# Changing a minibinder against a DUF2441 domain-containing protein

The target is a DUF2441 domain-containing protein from Bacillaceae.

Target sequence: MRTFYHLDRRGAIQEGQTLSLRSYSINSPIRAIKDHAQSLFIDGVTPHGNMYINSRGIPDNYSEWFFEYVRRCNFNDRPSRFQSFFSFLSLEELQRFKQKLNINKGTIYVVECQNYFKADMNLLGMPDSPLTMSWLANTYWSGESIKEPKIEPLWECLLTGPVKIIKKI

Starting binder: SEAEEFARLPDNNQNHVLVASVMMIPGKLGEDPELAERFARFLSYSREERLDFFRYIDDRYLRRD

A model of the two together, with the target as the first chain:
Amino acid sequence: MRTFYHLDRRGAIQEGQTLSLRSYSINSPIRAIKDHAQSLFIDGVTPHGNMYINSRGIPDNYSEWFFEYVRRCNFNDRPSRFQSFFSFLSLEELQRFKQKLNINKGTIYVVECQNYFKADMNLLGMPDSPLTMSWLANTYWSGESIKEPKIEPLWECLLTGPVKIIKKI
Amino acid sequence: SEAEEFARLPDNNQNHVLVASVMMIPGKLGEDPELAERFARFLSYSREERLDFFRYIDDRYLRRD
Repeated sequence: MRTFYHLDRRGAIQEGQTLSLRSYSINSPIRAIKDHAQSLFIDGVTPHGNMYINSRGIPDNYSEWFFEYVRRCNFNDRPSRFQSFFSFLSLEELQRFKQKLNINKGTIYVVECQNYFKADMNLLGMPDSPLTMSWLANTYWSGESIKEPKIEPLWECLLTGPVKIIKKI
Repeated sequence: SEAEEFARLPDNNQNHVLVASVMMIPGKLGEDPELAERFARFLSYSREERLDFFRYIDDRYLRRD
């Protein structure tokens, strides 16, 4: 069991709550398509995962699905982003995340979770080159970072299993 | 060149790049029968066939002068 820092941007969580996966459904009249889509994440998804399964027109939608494709191909021991709650090991890292994305709102919670995978958020992107896209995804799932001295990794933790909300900061 | 970089990749990474390439040109699978046919078969391709397929996509859809 380890402690992490989670930014709640939607105001949807409270102290003492346990976050877990939820089943999902898709809006299709064709049973074969519905059965296939529901088979992709048998144990359920997080709100993040549900958003990309059920939404159209999200600019980074193809990037999230490509990362999942690479994960399933070569890194199936890594947790899916569709089934993870996102967090940071330190308040300093979370603050760097907020600054990088120009986020001024949200509530920070101290959370506990048993299982995590640490990955460099700098590798999440939508480049114009498929060679670059493939490199980003493979480097991300390997747990590596961009090896440039002027690029500081932004370590994000993918939490799986029950995530207990301990306290508000 | 990007084709030379592609040619040096391990087999699995070549497949990843081909998938990424098709995902970057949404809608073209329905408009281009040659693209659709190659994409349906690419997992059985040799390295030479994968390179040819990469060039097909890159030259037609991804390259900018």

Every structure and binding outcome here is a prediction from a computed model, not a measurement.

1. The starting binder is the first template, meaning the best design so far. Its N13, in helix 2, grazes target S134 and N138. Is the N13S mutant expected to lose affinity? Prediction: yes, affinity is lost. S13 grazes only S134, although binder E2 gains a hydrogen bond to target S129. Serine may be too short to reach N138.

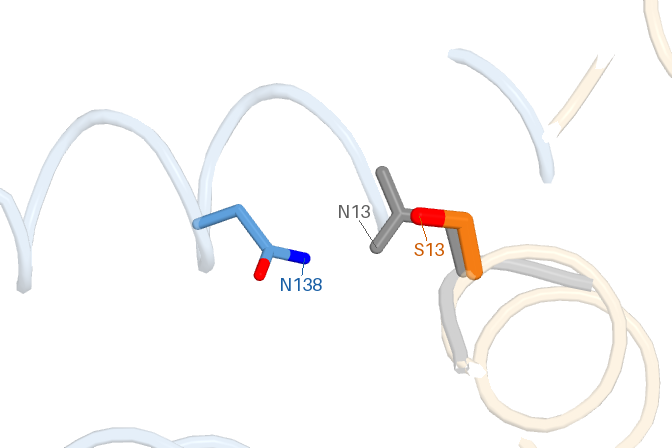
N13S beside target N138, with the old side chain gray, the new one orange and target residues blue. Only one of the repeated predictions is pictured each time, with dashes for its possible hydrogen bonds; the text follows the consensus of the predictions, so the two can differ.

2. Binder F6 rests on target L131, and binder M24 on target Y62, D128, S129, P130 and M133. Should F6E+M24L bind better than the template? Prediction: no, it is a far poorer binder. No reliable bound arrangement emerges. A charge beside leucine or a branched replacement for flexible methionine could be responsible.

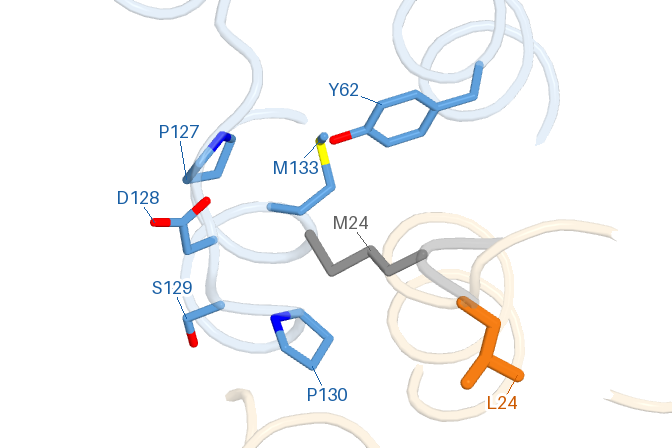
M24L, overlaid on the template's pose, with target Y62, P127 to P130 and M133.

3. Binder E2, in helix 1, lies against target L131, which the binder's loop residue L9 only brushes. Should E2Q+L9Y bind worse than the template? Prediction: yes, far worse. The mutant cannot be placed with confidence. Tyrosine may crowd the loop, but its effect is inseparable from the loss of E2's charge.

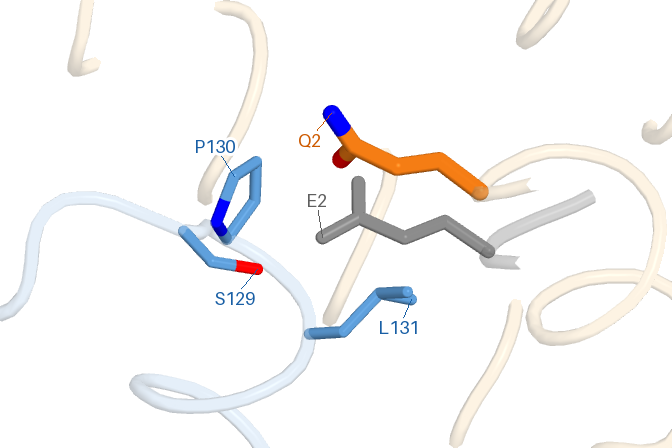
E2Q with target S129, P130 and L131.

4. Binder N15 skims target Y69, while binder V17 sits on target P130 and L131. Is N15H+V17I a gain or a loss for predicted binding? Prediction: a loss. H15 still skims Y69 and I17 adds target S134, but binder F6 and M24 stop packing against target L131 and M133, respectively. The larger isoleucine may nudge its neighbors away, though histidine could also contribute.

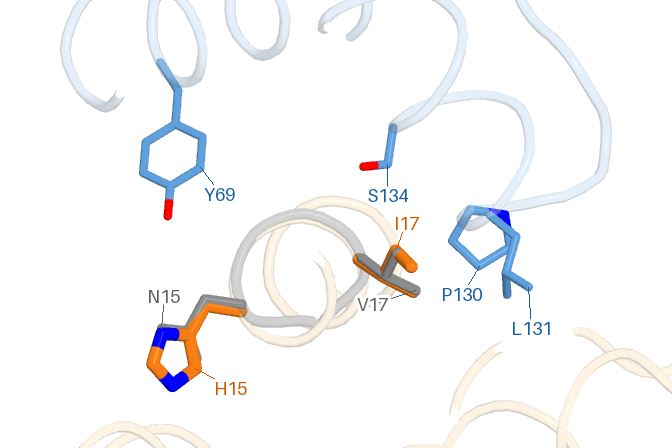
N15H+V17I with target Y69, P130, L131 and S134.

5. V17Y changes only the binder's valine over target P130 and L131. Is this mutant expected to lose affinity? Prediction: yes, a great deal. Its position on the target becomes uncertain. The space that suits valine is probably too tight for an aromatic ring.

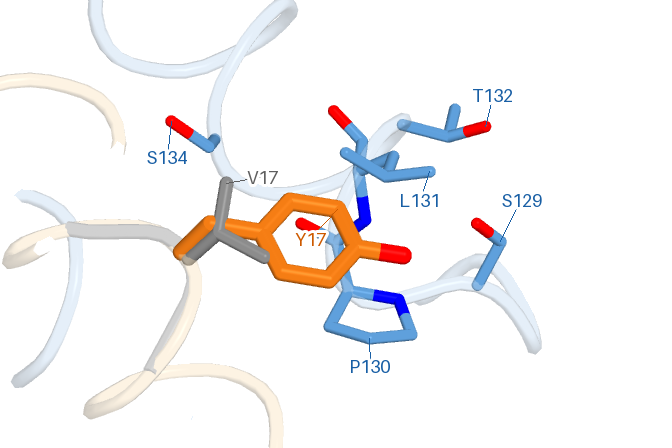
V17Y, overlaid on the template's pose, with target S129 to T132 and S134.

6. Binder L62, in helix 4, leans on target P130. Should L62Y bind better than the template? Prediction: yes, it is the better binder, and it becomes the template. The new tyrosine meets the same proline, so the contacts alone do not explain the gain. Aromatic rings often stack well against proline, which may apply here.

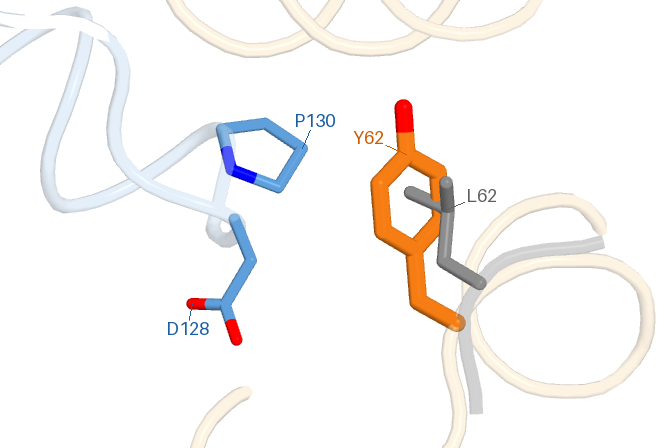
Binder L62Y with target D128 and P130.

7. L9A shortens the binder's loop leucine, which lightly touches target L131. Should this mutant bind worse than the new template? Prediction: yes, far worse. Modeling yields no dependable complex. So faint a contact hardly explains the drop; leucine may instead brace the binder's own fold.

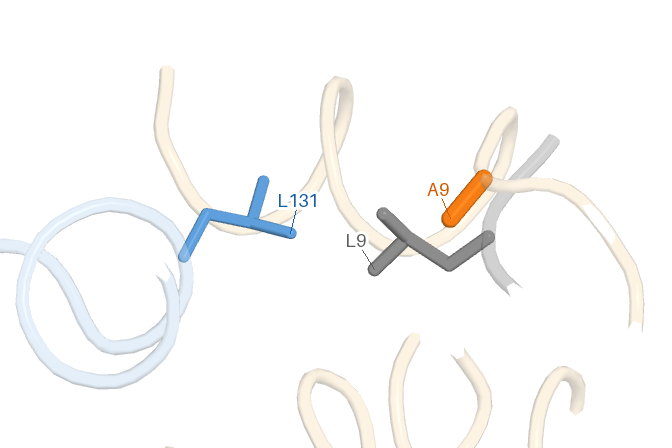
L9A, overlaid on the template's pose, with target L131.

8. Early in helix 2, binder N12 grazes target N74, and binder N13 grazes target S134 and N138. Is N12M+N13H a gain or a loss for predicted binding? Prediction: a gain, and both changes join L62Y in the template. M12 now packs against N74, while H13 keeps the same light contacts. Methionine's longer reach is a plausible reason, but neither change is tested alone.

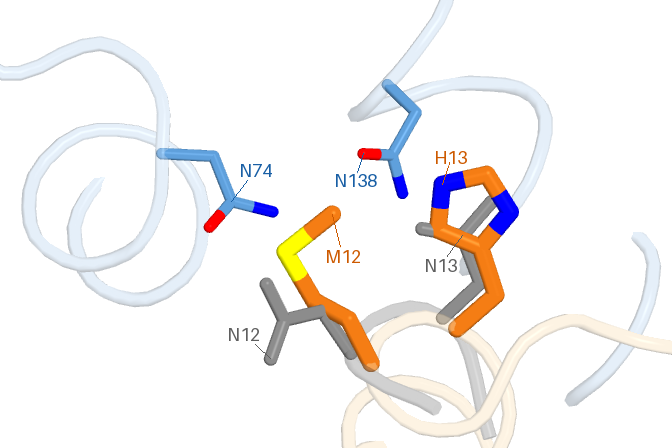
N12M+N13H with target N74 and N138.

9. L9E puts an acid in place of the binder's leucine at the edge of target L131. Is this mutant expected to lose affinity? Prediction: yes, the loss is large. No trustworthy placement is found. As with alanine, the loop may miss the support of a sizable nonpolar side chain.

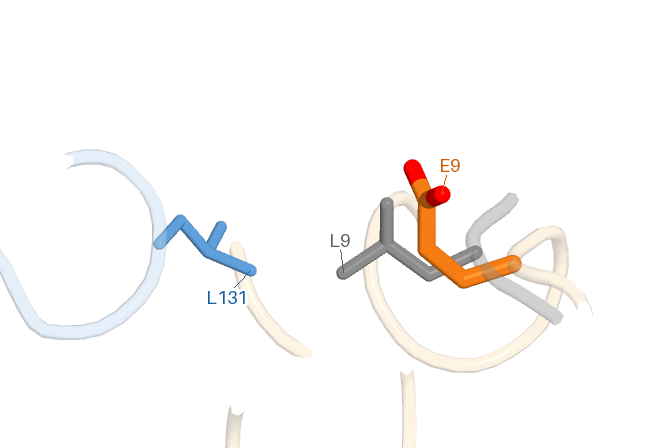
L9E with target L131.

10. Binder L9 brushes target L131, and binder V17 covers target P130 and L131. Should L9I+V17A bind better than the template? Prediction: no, it is much poorer. The complex is too uncertain to read. Isoleucine may fit the loop badly, alanine may leave a gap at the interface, or both.

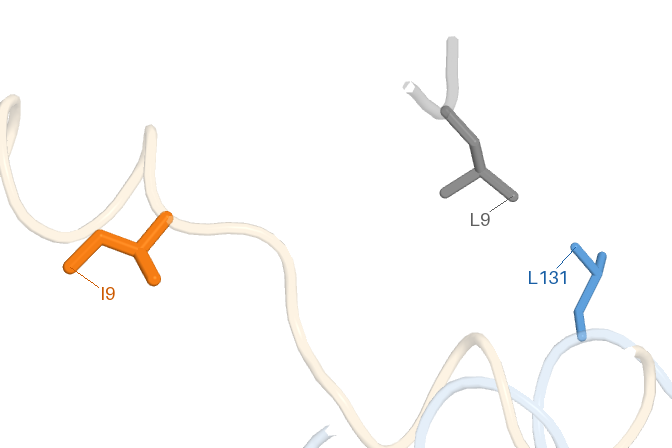
L9I, overlaid on the template's pose, with target L131.

11. Binder A20, in helix 2, nestles among target F66, P130 and M133. Should A20I bind worse than the template? Prediction: yes, worse. I20 also reaches target Y62, and binder H13 settles against target N138, but binder M24 loses target M133. Added contacts need not mean a better fit: the branched side chain may disturb close packing that alanine allows.

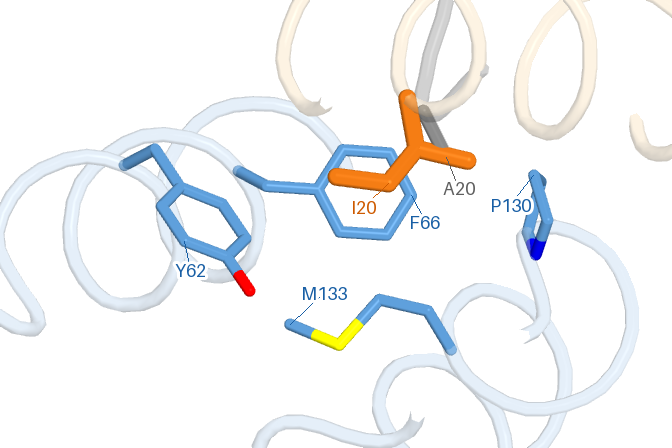
A20I with target Y62, F66, P130 and M133.

12. Binder M12 rests on target N74, while binder H16 lies against target Y69 and V70 and hydrogen-bonds to N138. Is M12N+H16K a gain or a loss for predicted binding? Prediction: a large loss. No convincing bound arrangement appears. Earlier templates manage with N12, so suspicion falls on trading histidine's ring for a flexible, charged lysine, though that change is not isolated.

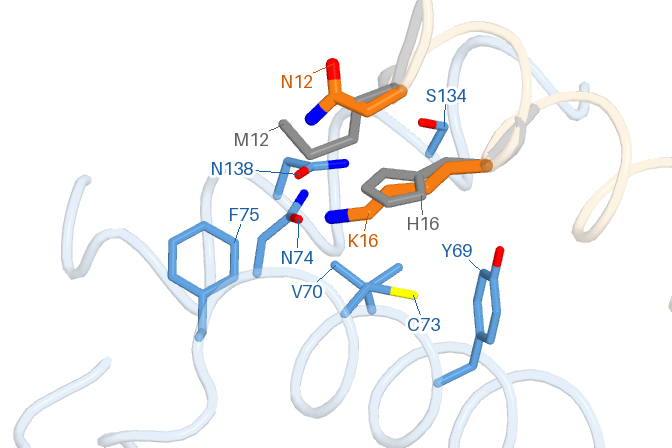
M12N+H16K, overlaid on the template's pose, with target residues including Y69, V70, N74 and N138.

13. E2D+H16Y shortens the binder's acid beside target L131 and replaces its histidine at target Y69, V70 and N138. Is this mutant expected to lose affinity? Prediction: no, affinity is about the same, and the template stays. D2 keeps L131, though binder F6 loses its packing there. Y16 meets target Y69, V70, C73 and N138 without the hydrogen bond. Broader ring contact may offset these losses.

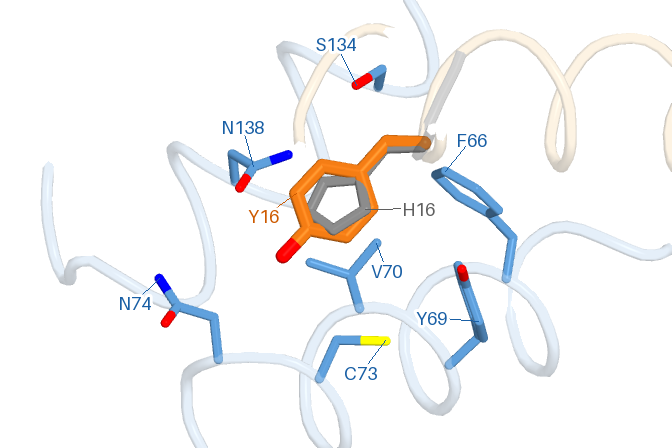
H16Y with target residues including Y69, V70, C73 and N138.

14. Binder V17 and A20 share target P130, with V17 also on L131 and A20 on F66 and M133. Should V17L+A20Y bind better than the template? Prediction: no, it is far poorer. The model gives no reliable placement. Enlarging both residues probably holds helix 2 off the target, consistent with V17Y and A20I.

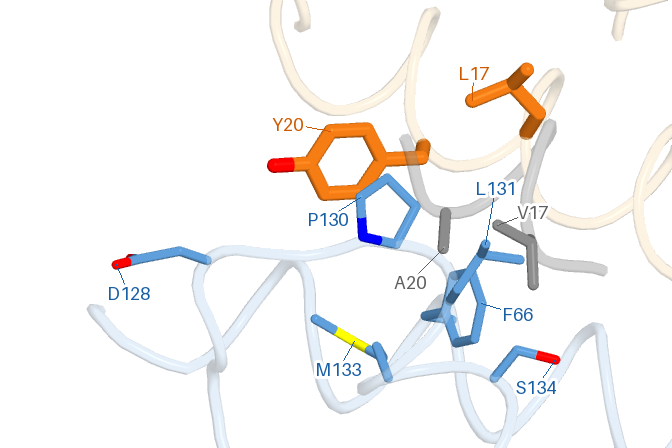
V17L+A20Y with target residues including F66, P130, L131 and M133.

15. Binder E5 lies against target L131, and binder M24 spans target D128, S129, P130 and M133. Should E5K+M24F bind worse than the template? Prediction: yes, much worse. How it would sit is unclear. A rigid ring may follow the target's loop less well than methionine, and the charge reversal could also matter.

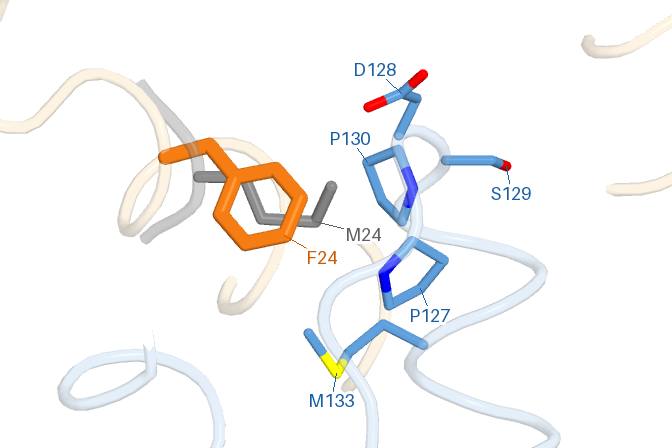
M24F with target P127 to P130 and M133.

16. Binder V19 presses on target F66 and Y69, while binder F54, in helix 4, now only skims target L131. Is V19A+F54Q a gain or a loss for predicted binding? Prediction: a heavy loss. The new contacts cannot be assigned reliably. Alanine may leave the target's rings uncovered, and glutamine may weaken the binder's core.

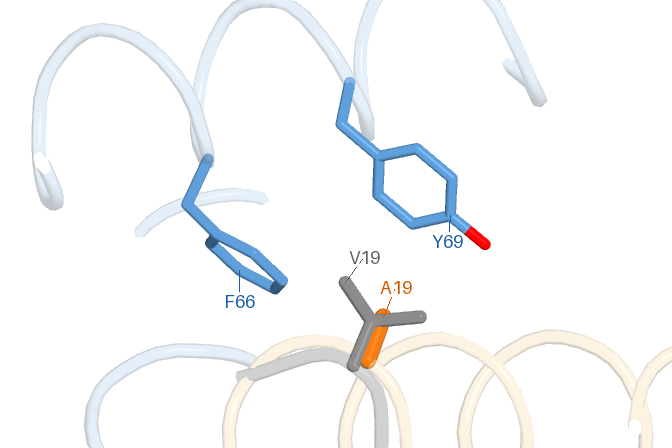
V19A with target F66 and Y69.

The best design overall is N12M+N13H+L62Y, which has a confidently modeled interface and is predicted to bind far better than the start.

Final binder: SEAEEFARLPDMHQNHVLVASVMMIPGKLGEDPELAERFARFLSYSREERLDFFRYIDDRYYRRD

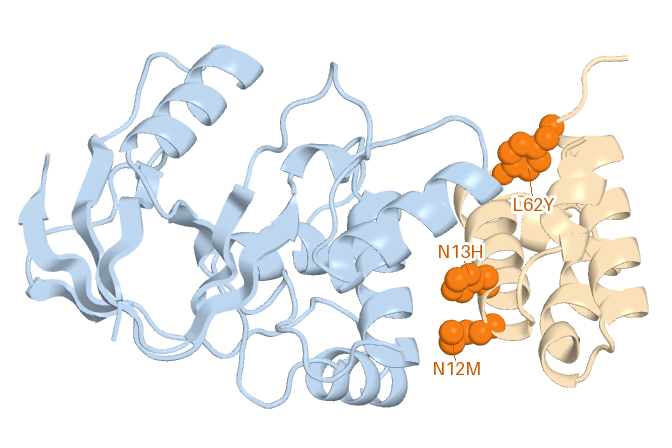
The final complex, with the target pale blue, the binder pale orange and the changed side chains as orange spheres.

The predictions favor a binder that fits closely over two largely nonpolar target patches: P130, L131 and M133, and the helix bearing Y62, W65, F66, Y69 and V70. Binder helix 2 carries most of this interface, with small A20 and compact V17 at the center, S21 beside target P130, and nonpolar V19, M23 and M24 around them. Binder position 16 seems to suit a ring, either histidine or, alongside E2D, tyrosine. Binder E2, E5 and F6 surround target L131.

The predicted gains lie at the edges: tyrosine at binder position 62 against target P130, and the M12 and H13 pair near target N74 and N138. The predictions favor keeping binder L9 despite its faint contact, and avoiding serine at 13 and extra bulk at 17 or 20. Less certainly, because the evidence comes from paired changes, they argue against lysine at 16, replacing M24, shrinking V17 or V19, and making F6 or F54 polar.